The target was an Rrf2 family transcriptional regulator from Paucilactobacillus: MQLTKATEQAACILTLLATQEHDIPLSSELIHQRLGGSQSYLQKIMRRLVVAELIKSVSGNNGGFTLAKPANEITVYSIVEAVEGEVHSYPNFGFIDRVFAEAQPLASQASQTVNSIFDKADAAWINVLKQHNLAEILVDLLQVTKVPTINWNDSIMAPKNFITQIRENLAEIKLQ

The starting design was a 70-residue minibinder: SEKEQDRENLEFFRERFFKINKDEEERREIERIYREAREALKKGDEKRFLELLAELLAMLLKAVKAYLAQ

This is the structural model for those sequences.
């Protein structure tokens, strides 16, 4: 089972929005500039994120996108589900019941046993991803107490301002 | 200024790393990255400087996480 690149692209979009200054939407042009690829493909991903209620569009001259919910409510699974759909690794194709048709009800029992094994694997995989959210990942990675914010629309200064904000947070950590 | 900010970030990341990490091999790697970043800053090679600064920060964040977990 392999996730598509859309999951990584969605995670990047959500990270940009989570680190964007609270009252300043991030332009779709800037998001496209950083991600690359086709404009139509980006709009497809963005629409899925809007439908999943992870982001919202903001109309107007200074419009763009913002998170639709706090970053600590955006689970890793919610990102995957938004762009990949519901996880269901093993569809039952009916071959067990077809090949061993004369051996009912044993064939049906075998089919249900196989389904149950993959359903448990799916549930375990989903549960791990539900235990992690975007804010938790960012604050742990950056060793901060809350997600830092900058204005990504200022493409020249954004990287430097982000690094400087991390430095300032690290300076507040007392060494023993 | 922009160059003063860059210098402050660079010096802080190096100094903080040395305070919390005693591994001599990692310290030598930090010194190598630091020297290259200083040279890039002197040359005005902005892209190279940010790449090295980000690398130094990544090593520092990993060291800080390990330090706080003790």
């Amino acid at each position: 089972m392999q996730l598509t690149k859309a999951t990584e692209q969605a995670a990047c979009i959500l990270t940009l929005l989570a680190t964007q200054e609270h009252d300043i939407p991030l332009s779709s042009e800037l998001i496209h500039q950083r991600l690359g690829g086709s404009q139509s493909y980006l709009q497809k991903i963005m629409r899925r994120l809007v439908v999943a209620e992870l982001i919202k569009s903001v109309s107007g001259n200074n419009g763009g996108f913002t998170l639709a919910k706090p970053a600590n409510e955006i689970t890793v699974y919610s990102i995957v589900e938004a762009v990949e759909g519901e996880v269901h690794s093993y569809p039952n194709f009916g071959f067990i019941d077809r090949v061993f048709a004369e051996a009912q009800p044993l064939a049906s029992q075998a089919s249900q046993t196989v389904n149950s094994i993959f359903d448990k694997a799916d549930a375990a995989w989903i549960n791990v991803l539900k235990q992690h959210n975007l804010a938790e990942i960012l604050v742990d990675l950056l060793q901060v107490t809350k997600v830092p914010t900058i204005n990504w629309n200022d493409s020249i200064m954004a990287p430097k301002n982000f690094i400087t904000q991390i430095r300032e947070n690290l300076a507040e950590i007392k060494l023993q | 200024s922009e160059k003063e900010q860059d210098r402050e970030n660079l010096e802080f990341f190096r100094e903080r790393f040395f305070k919390i990490n005693k591994d001599e091999e990692e310290r030598r790697e930090i010194e190598r990255i630091y020297r290259e970043a200083r040279e890039a800053l002197k040359k005005g090679d902005e892209k190279r400087f940010l790449e090295l600064l980000a690398e130094l920060l990544a090593m520092l964040l990993k060291a800080v996480k390990a330090y706080l977990a003790q």

The site lay in the target's mostly helical C-terminal region, from D140 to Q176. It combined hydrophobic side chains (L142, I163, I166, L170, L175) with charged and polar ones (D140, Q143, K160, T164, R167), and the binder met it with helices 1 and 3. Residues numbered up to 70 below are the binder's, and higher numbers are the target's.

Each round tested a substitution on the incumbent, the best design up to that point. All structures and outcomes here were computed from a structural model, and remain plausible predictions without experimental confirmation.

## Round 1: A54T

A54, in binder helix 3, had no persistent contact with the target. Its replacement by threonine was predicted to be neutral, and the starting design remained the incumbent. T54 only grazed target I163, probably too lightly to matter.

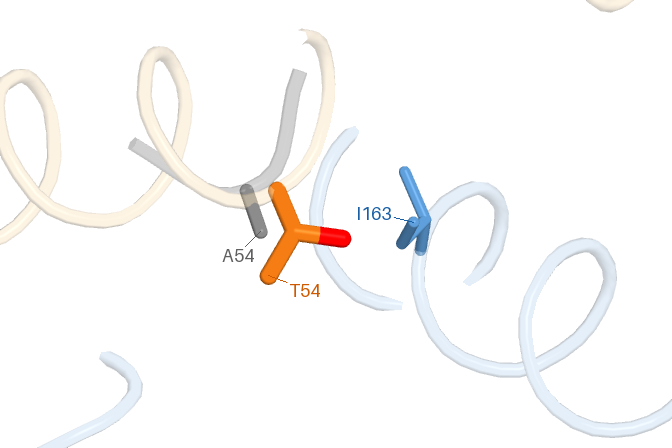
A54T beside target I163, with the old side chain in gray, the new one in orange and the target's residues in blue. In every panel, a dashed line is a polar contact in that particular model; only those that persist from model to model count as bonds in the text.

## Round 2: Y67T

Y67 in helix 3 rested against target L175 and hydrogen-bonded to the backbone of Q176. The threonine variant underperformed in silico and was set aside. T67 made no steady contact, while binder R16 and K19 lost their packing against L175, and L68 its packing against I173. The long aromatic side chain may have helped hold the target's terminal loop against the binder.

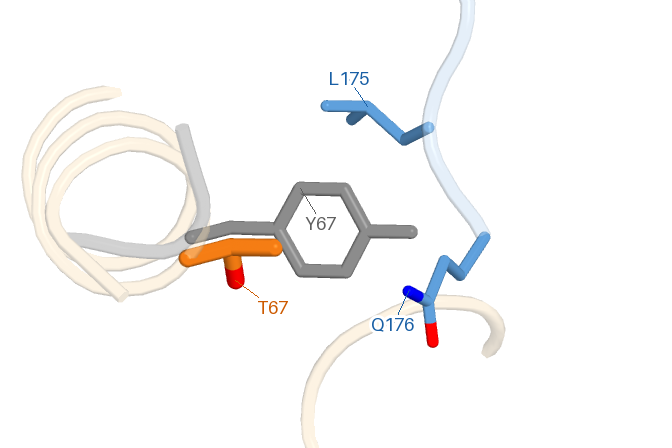
Y67T with target L175 and Q176.

## Round 3: L68R

Arginine replaced L68, which lay against target I173 near the end of helix 3. The substitution was predicted to be beneficial and was carried forward. R68 hydrogen-bonded to both the side chain and the backbone of target Q143. A long hydrogen-bond donor apparently gained more there than was given up in packing, both at I173 and between binder L60 and target L170.

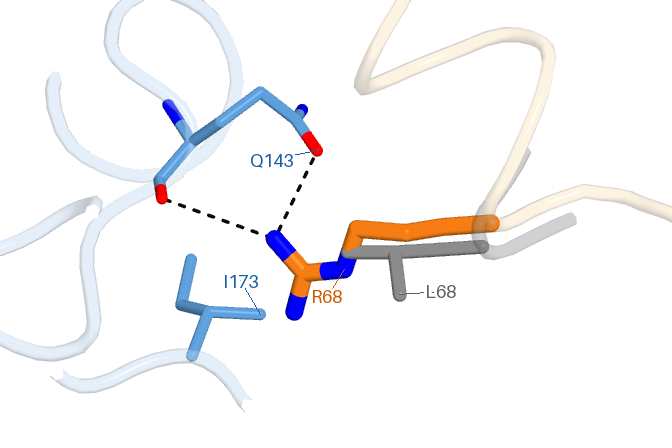
L68R with target Q143 and I173.

## Round 4: E2Q

E2 in helix 1 touched target M157 and K160 and formed a salt bridge with the lysine. With glutamine in its place, the design was inferior by the score and was dropped. Q2 kept the packing but lacked the salt bridge, and binder Q5 lost its hydrogen bond to target T164. Because glutamine and glutamate are nearly the same shape, the missing charge was the likely cause.

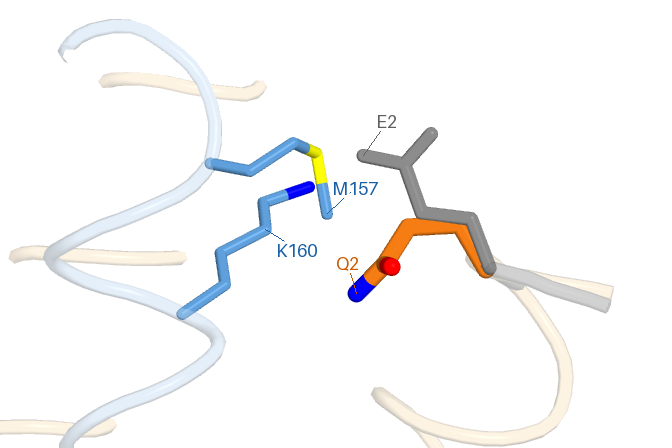
E2Q beside target M157 and K160.

## Round 5: R16L

R16 in helix 1 donated a hydrogen bond to the backbone of target L170 and leaned on L175. Leucine ranked about level with it, so arginine stayed. L16 packed against L170 and L175. Elsewhere, binder L60, V64 and R68 gained packing, while I20 lost touch with L175. The added nonpolar contact seemed to offset the losses without exceeding them.

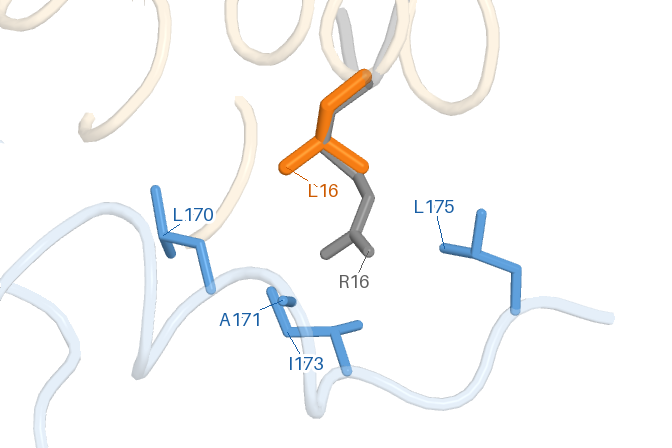
R16L among target L170, A171, I173 and L175.

## Round 6: F12N

The ring of F12, in helix 1, covered target R167, L170 and A171. Exchanging it for asparagine was predicted to be strongly deleterious, and the incumbent stood. The variant could not be placed reliably on the target, so its contacts were unknown. A small polar amide was presumably a poor substitute for a broad hydrophobic face.

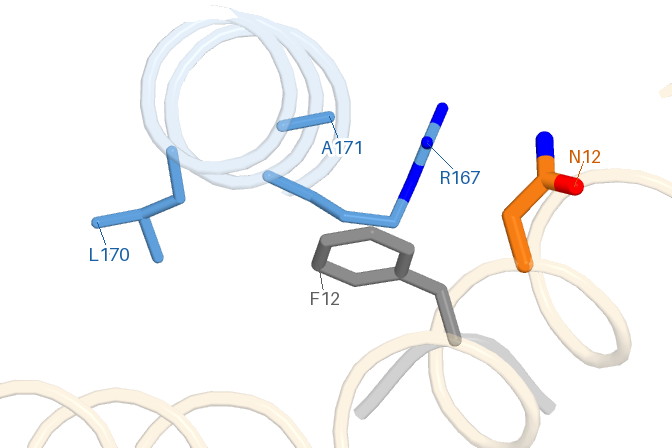
F12N with target R167, L170 and A171.

## Round 7: L50M

L50 in helix 3 lay against target K160. The methionine variant outperformed the incumbent in silico and took its place, now carrying L50M+L68R. M50 reached target P159 as well as K160. In helix 1, Q5 gained a hydrogen bond to target N161, and N9 gained packing against I163. The longer, more flexible side chain probably fitted this stretch of target helix more fully.

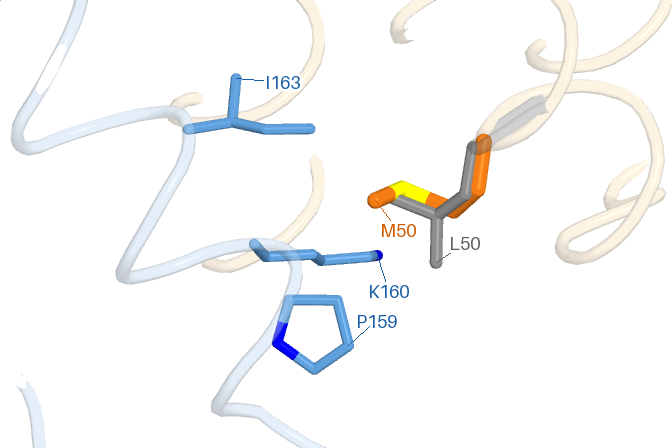
L50M near target P159, K160 and I163.

## Round 8: E46D

E46 in helix 3 formed a salt bridge with target K160. Shortening it to aspartate made no appreciable difference by the score, and the substitution was not kept. D46 made the same bridge, which suggested that either acid could reach the flexible lysine.

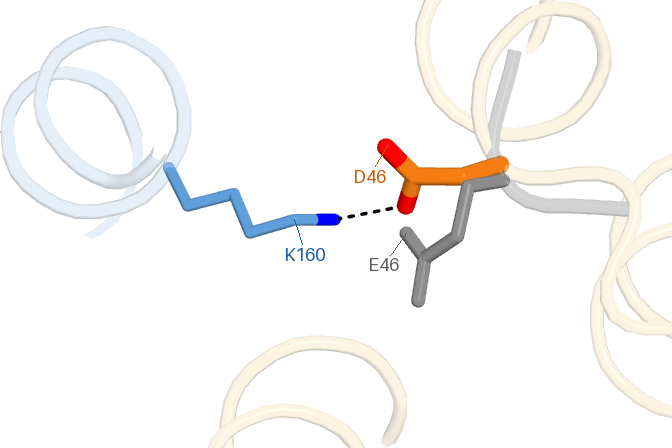
E46D beside target K160.

## Round 9: L57F

Phenylalanine replaced L57, which sat in helix 3 against target I163 and I166. This was predicted to destabilize the complex considerably, and leucine was retained. F57 kept I166 and reached L142 but left I163, while binder Q5 lost its packing against T164. The rigid ring may have been too bulky for a space that suited leucine, even though both are hydrophobic.

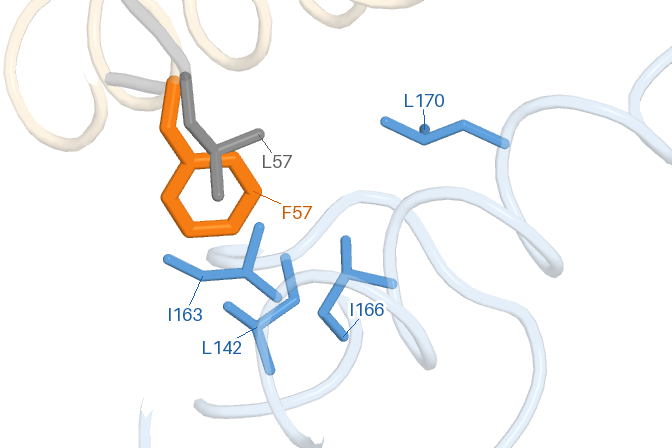
L57F among target L142, I163, I166 and L170.

## Round 10: R16F

R16, still hydrogen-bonded to the backbone of target L170 and touching L175, was changed to phenylalanine. The predicted effect was neutral, leaving the incumbent in place. F16 spread over target L170, I173 and L175. Binder L60 and R68 gained packing, while Q5 lost its packing against T164. As with leucine, trading a hydrogen bond for hydrophobic contact appeared to be an even exchange.

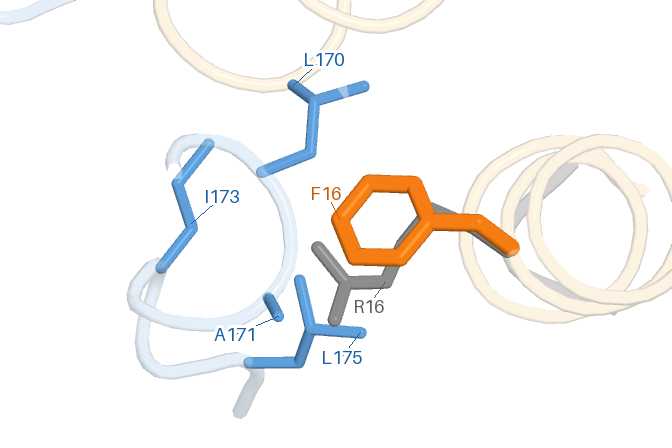
R16F with target L170, A171, I173 and L175.

## Round 11: L61M

L61 in helix 3 nestled against target L142, Q143 and L170. The methionine variant was far inferior by the score and was discarded. M61 touched the same residues, so the contacts did not explain the result. One possibility was that an unbranched, flexible chain filled the space less snugly or cost more to immobilize.

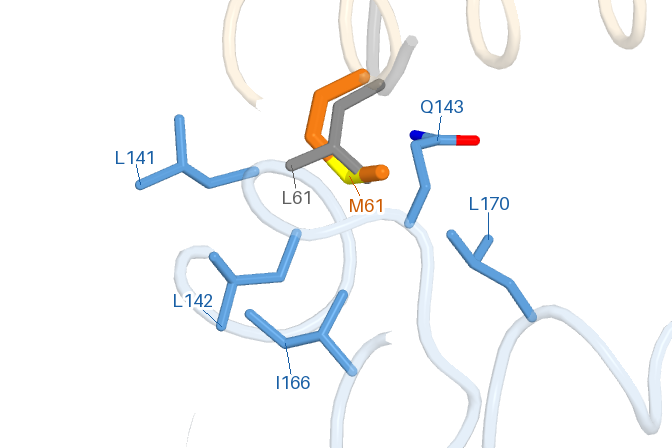
L61M among target L141, L142, Q143, I166 and L170.

## Round 12: N9Y

N9 in helix 1 hydrogen-bonded to target T164 and R167 and packed against I163 and R167. With tyrosine there, the design underperformed by a wide margin in silico and was not pursued. Y9 still bonded to T164 and touched both T164 and R167, but the hydrogen bond to R167 and the contact with I163 were gone. Binder R16 gained a bond to the backbone of I173, whereas Q5 lost its hydrogen bonds and E2 parted from M157. The large ring probably crowded a closely fitted polar network.

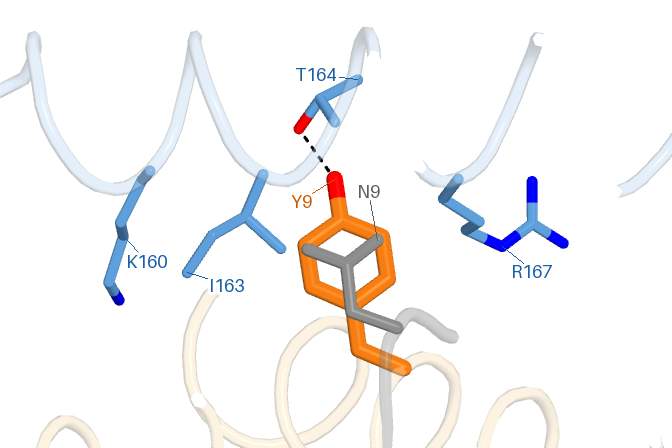
N9Y with target K160, I163, T164 and R167.

## Round 13: L61Q

Glutamine was tried in place of L61, the neighbour of target L142, Q143 and L170. It was predicted to be highly deleterious, and the incumbent was unchanged. Q61 touched L142 and hydrogen-bonded to its backbone, but no longer packed against Q143 or L170. Helix 1 also lost contacts, including the salt bridge from E8 to target R167. The new bond seemingly could not repay the cost of placing an amide in largely hydrophobic surroundings.

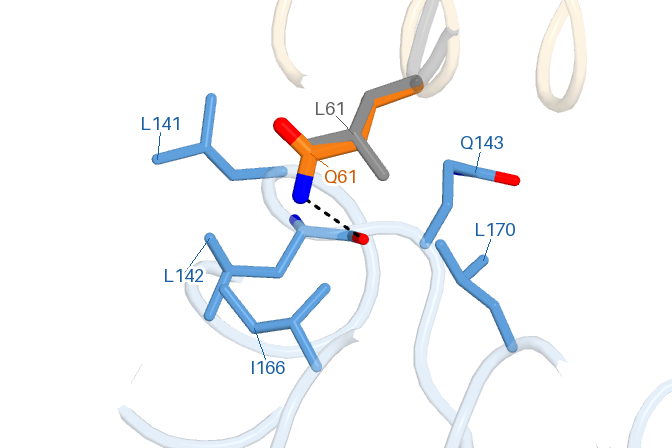
L61Q with target L141, L142, Q143, I166 and L170.

## Round 14: E8D

E8 in helix 1 formed a salt bridge with target R167. Aspartate at this position was predicted to destabilize the complex markedly, so glutamate stayed. D8 scarcely reached R167, and binder E2 and Q5 lost contacts, although L60 and R68 gained some. Unlike position 46, this one seemed to need the full length of glutamate to bring the charge to its partner.

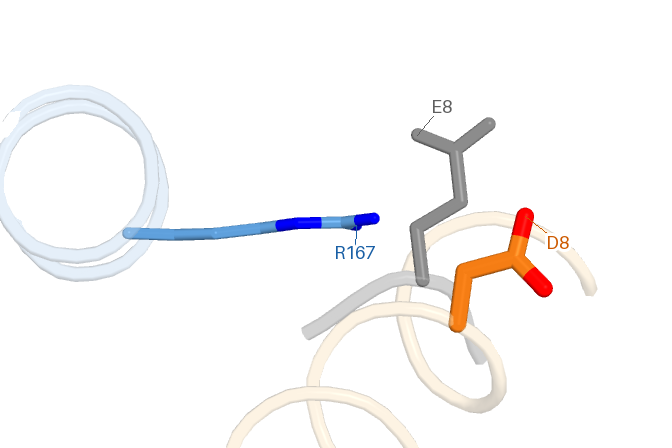
E8D beside target R167.

## Round 15: R68I

R68, hydrogen-bonded to target Q143, was exchanged for isoleucine. The variant proved inferior by the score, and arginine was kept. I68 only brushed Q143 and I173, and binder D6 lost its packing against K160. Like the original leucine, isoleucine had no side-chain donor to offer Q143, which probably explained why both ranked below arginine.

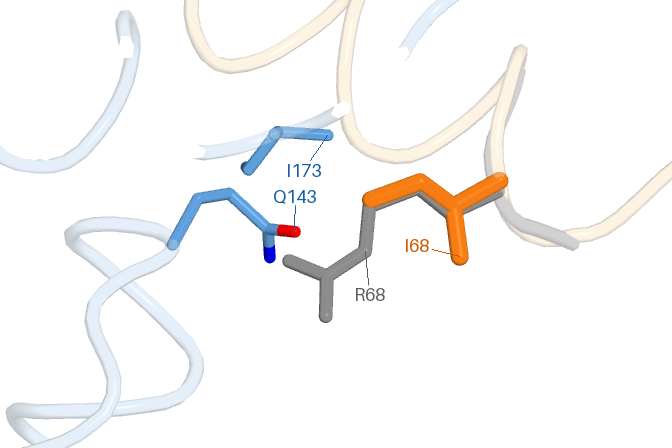
R68I near target Q143 and I173.

## Round 16: Q5T

Q5 in helix 1 hydrogen-bonded to target N161 and T164 and also packed against the latter. Threonine performed about as well in silico and was not adopted. T5 made only glancing contact with T164, while binder N9 lost its packing against I163 and L61 against Q143. These losses did not account for the unchanged ranking, though the glutamine's bonds may have been worth little more than bonds to water.

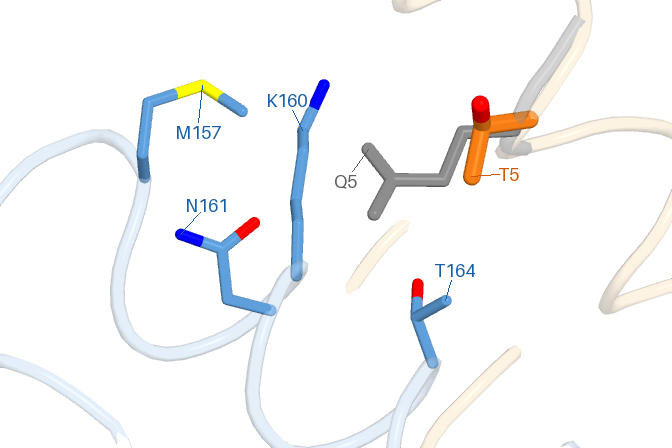
Q5T with target M157, K160, N161 and T164.

## Round 17: L61I

L61, in contact with target L142, Q143 and L170, was replaced by its isomer isoleucine. The variant was superior by the score and became the incumbent. I61 kept L142 and Q143 but not L170, and binder N9 lost its packing against I163, so the contacts gave no clear reason for the gain. Taken with the methionine and glutamine results, it suggested a preference for a compact, branched hydrophobic side chain, with branching nearer the backbone perhaps fitting best.

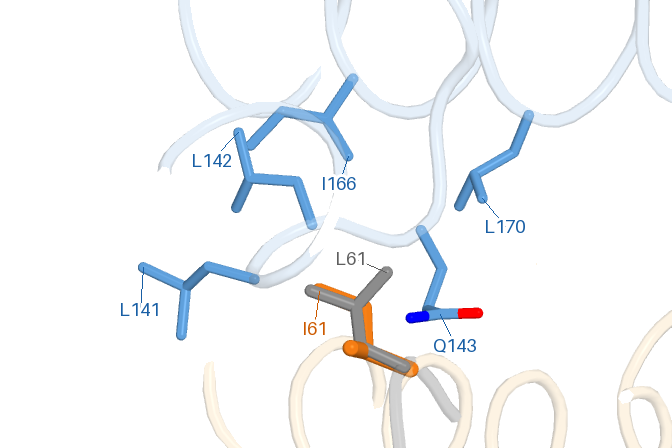
L61I among target L141, L142, Q143, I166 and L170.

## The final design and the target's preferences

The best design overall carried L50M+L61I+L68R and had a confidently predicted interface. It far outperformed the starting design in silico, and its sequence was: SEKEQDRENLEFFRERFFKINKDEEERREIERIYREAREALKKGDEKRFMELLAELLAMLIKAVKAYRAQ

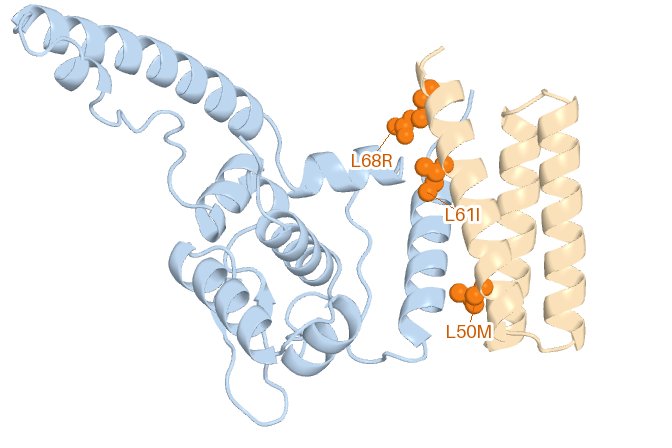
The whole final complex, with the target in pale blue, the binder in pale orange and the side chains of L50M+L61I+L68R as orange spheres.

The predictions favored a hydrophobic centre with closely matched shapes. On the binder, this meant an aromatic ring at position 12 over target R167, L170 and A171, leucine at 57 against I163 and I166, and isoleucine at 61 beside L142 and Q143. Toward the ends of helix 3, they favored a flexible methionine at 50 reaching target P159 and K160, and a large side chain such as tyrosine at 67 against L175.

Around that centre, they favored polar groups of suitable charge and reach: an acid at binder position 2 for target K160, a full-length glutamate at 8 for R167, a small amide at 9 for T164 and R167, and arginine at 68 for Q143. Positions 5, 16, 46 and 54 tolerated the substitutions tried without benefiting from them.

The changes to avoid, by these predictions, were bulky rings at binder positions 9 and 57, small polar residues in place of the rings at 12 and 67, and methionine or glutamine at 61. Removing the charge at 2, shortening the acid at 8 and placing an aliphatic side chain at 68 were also disfavored.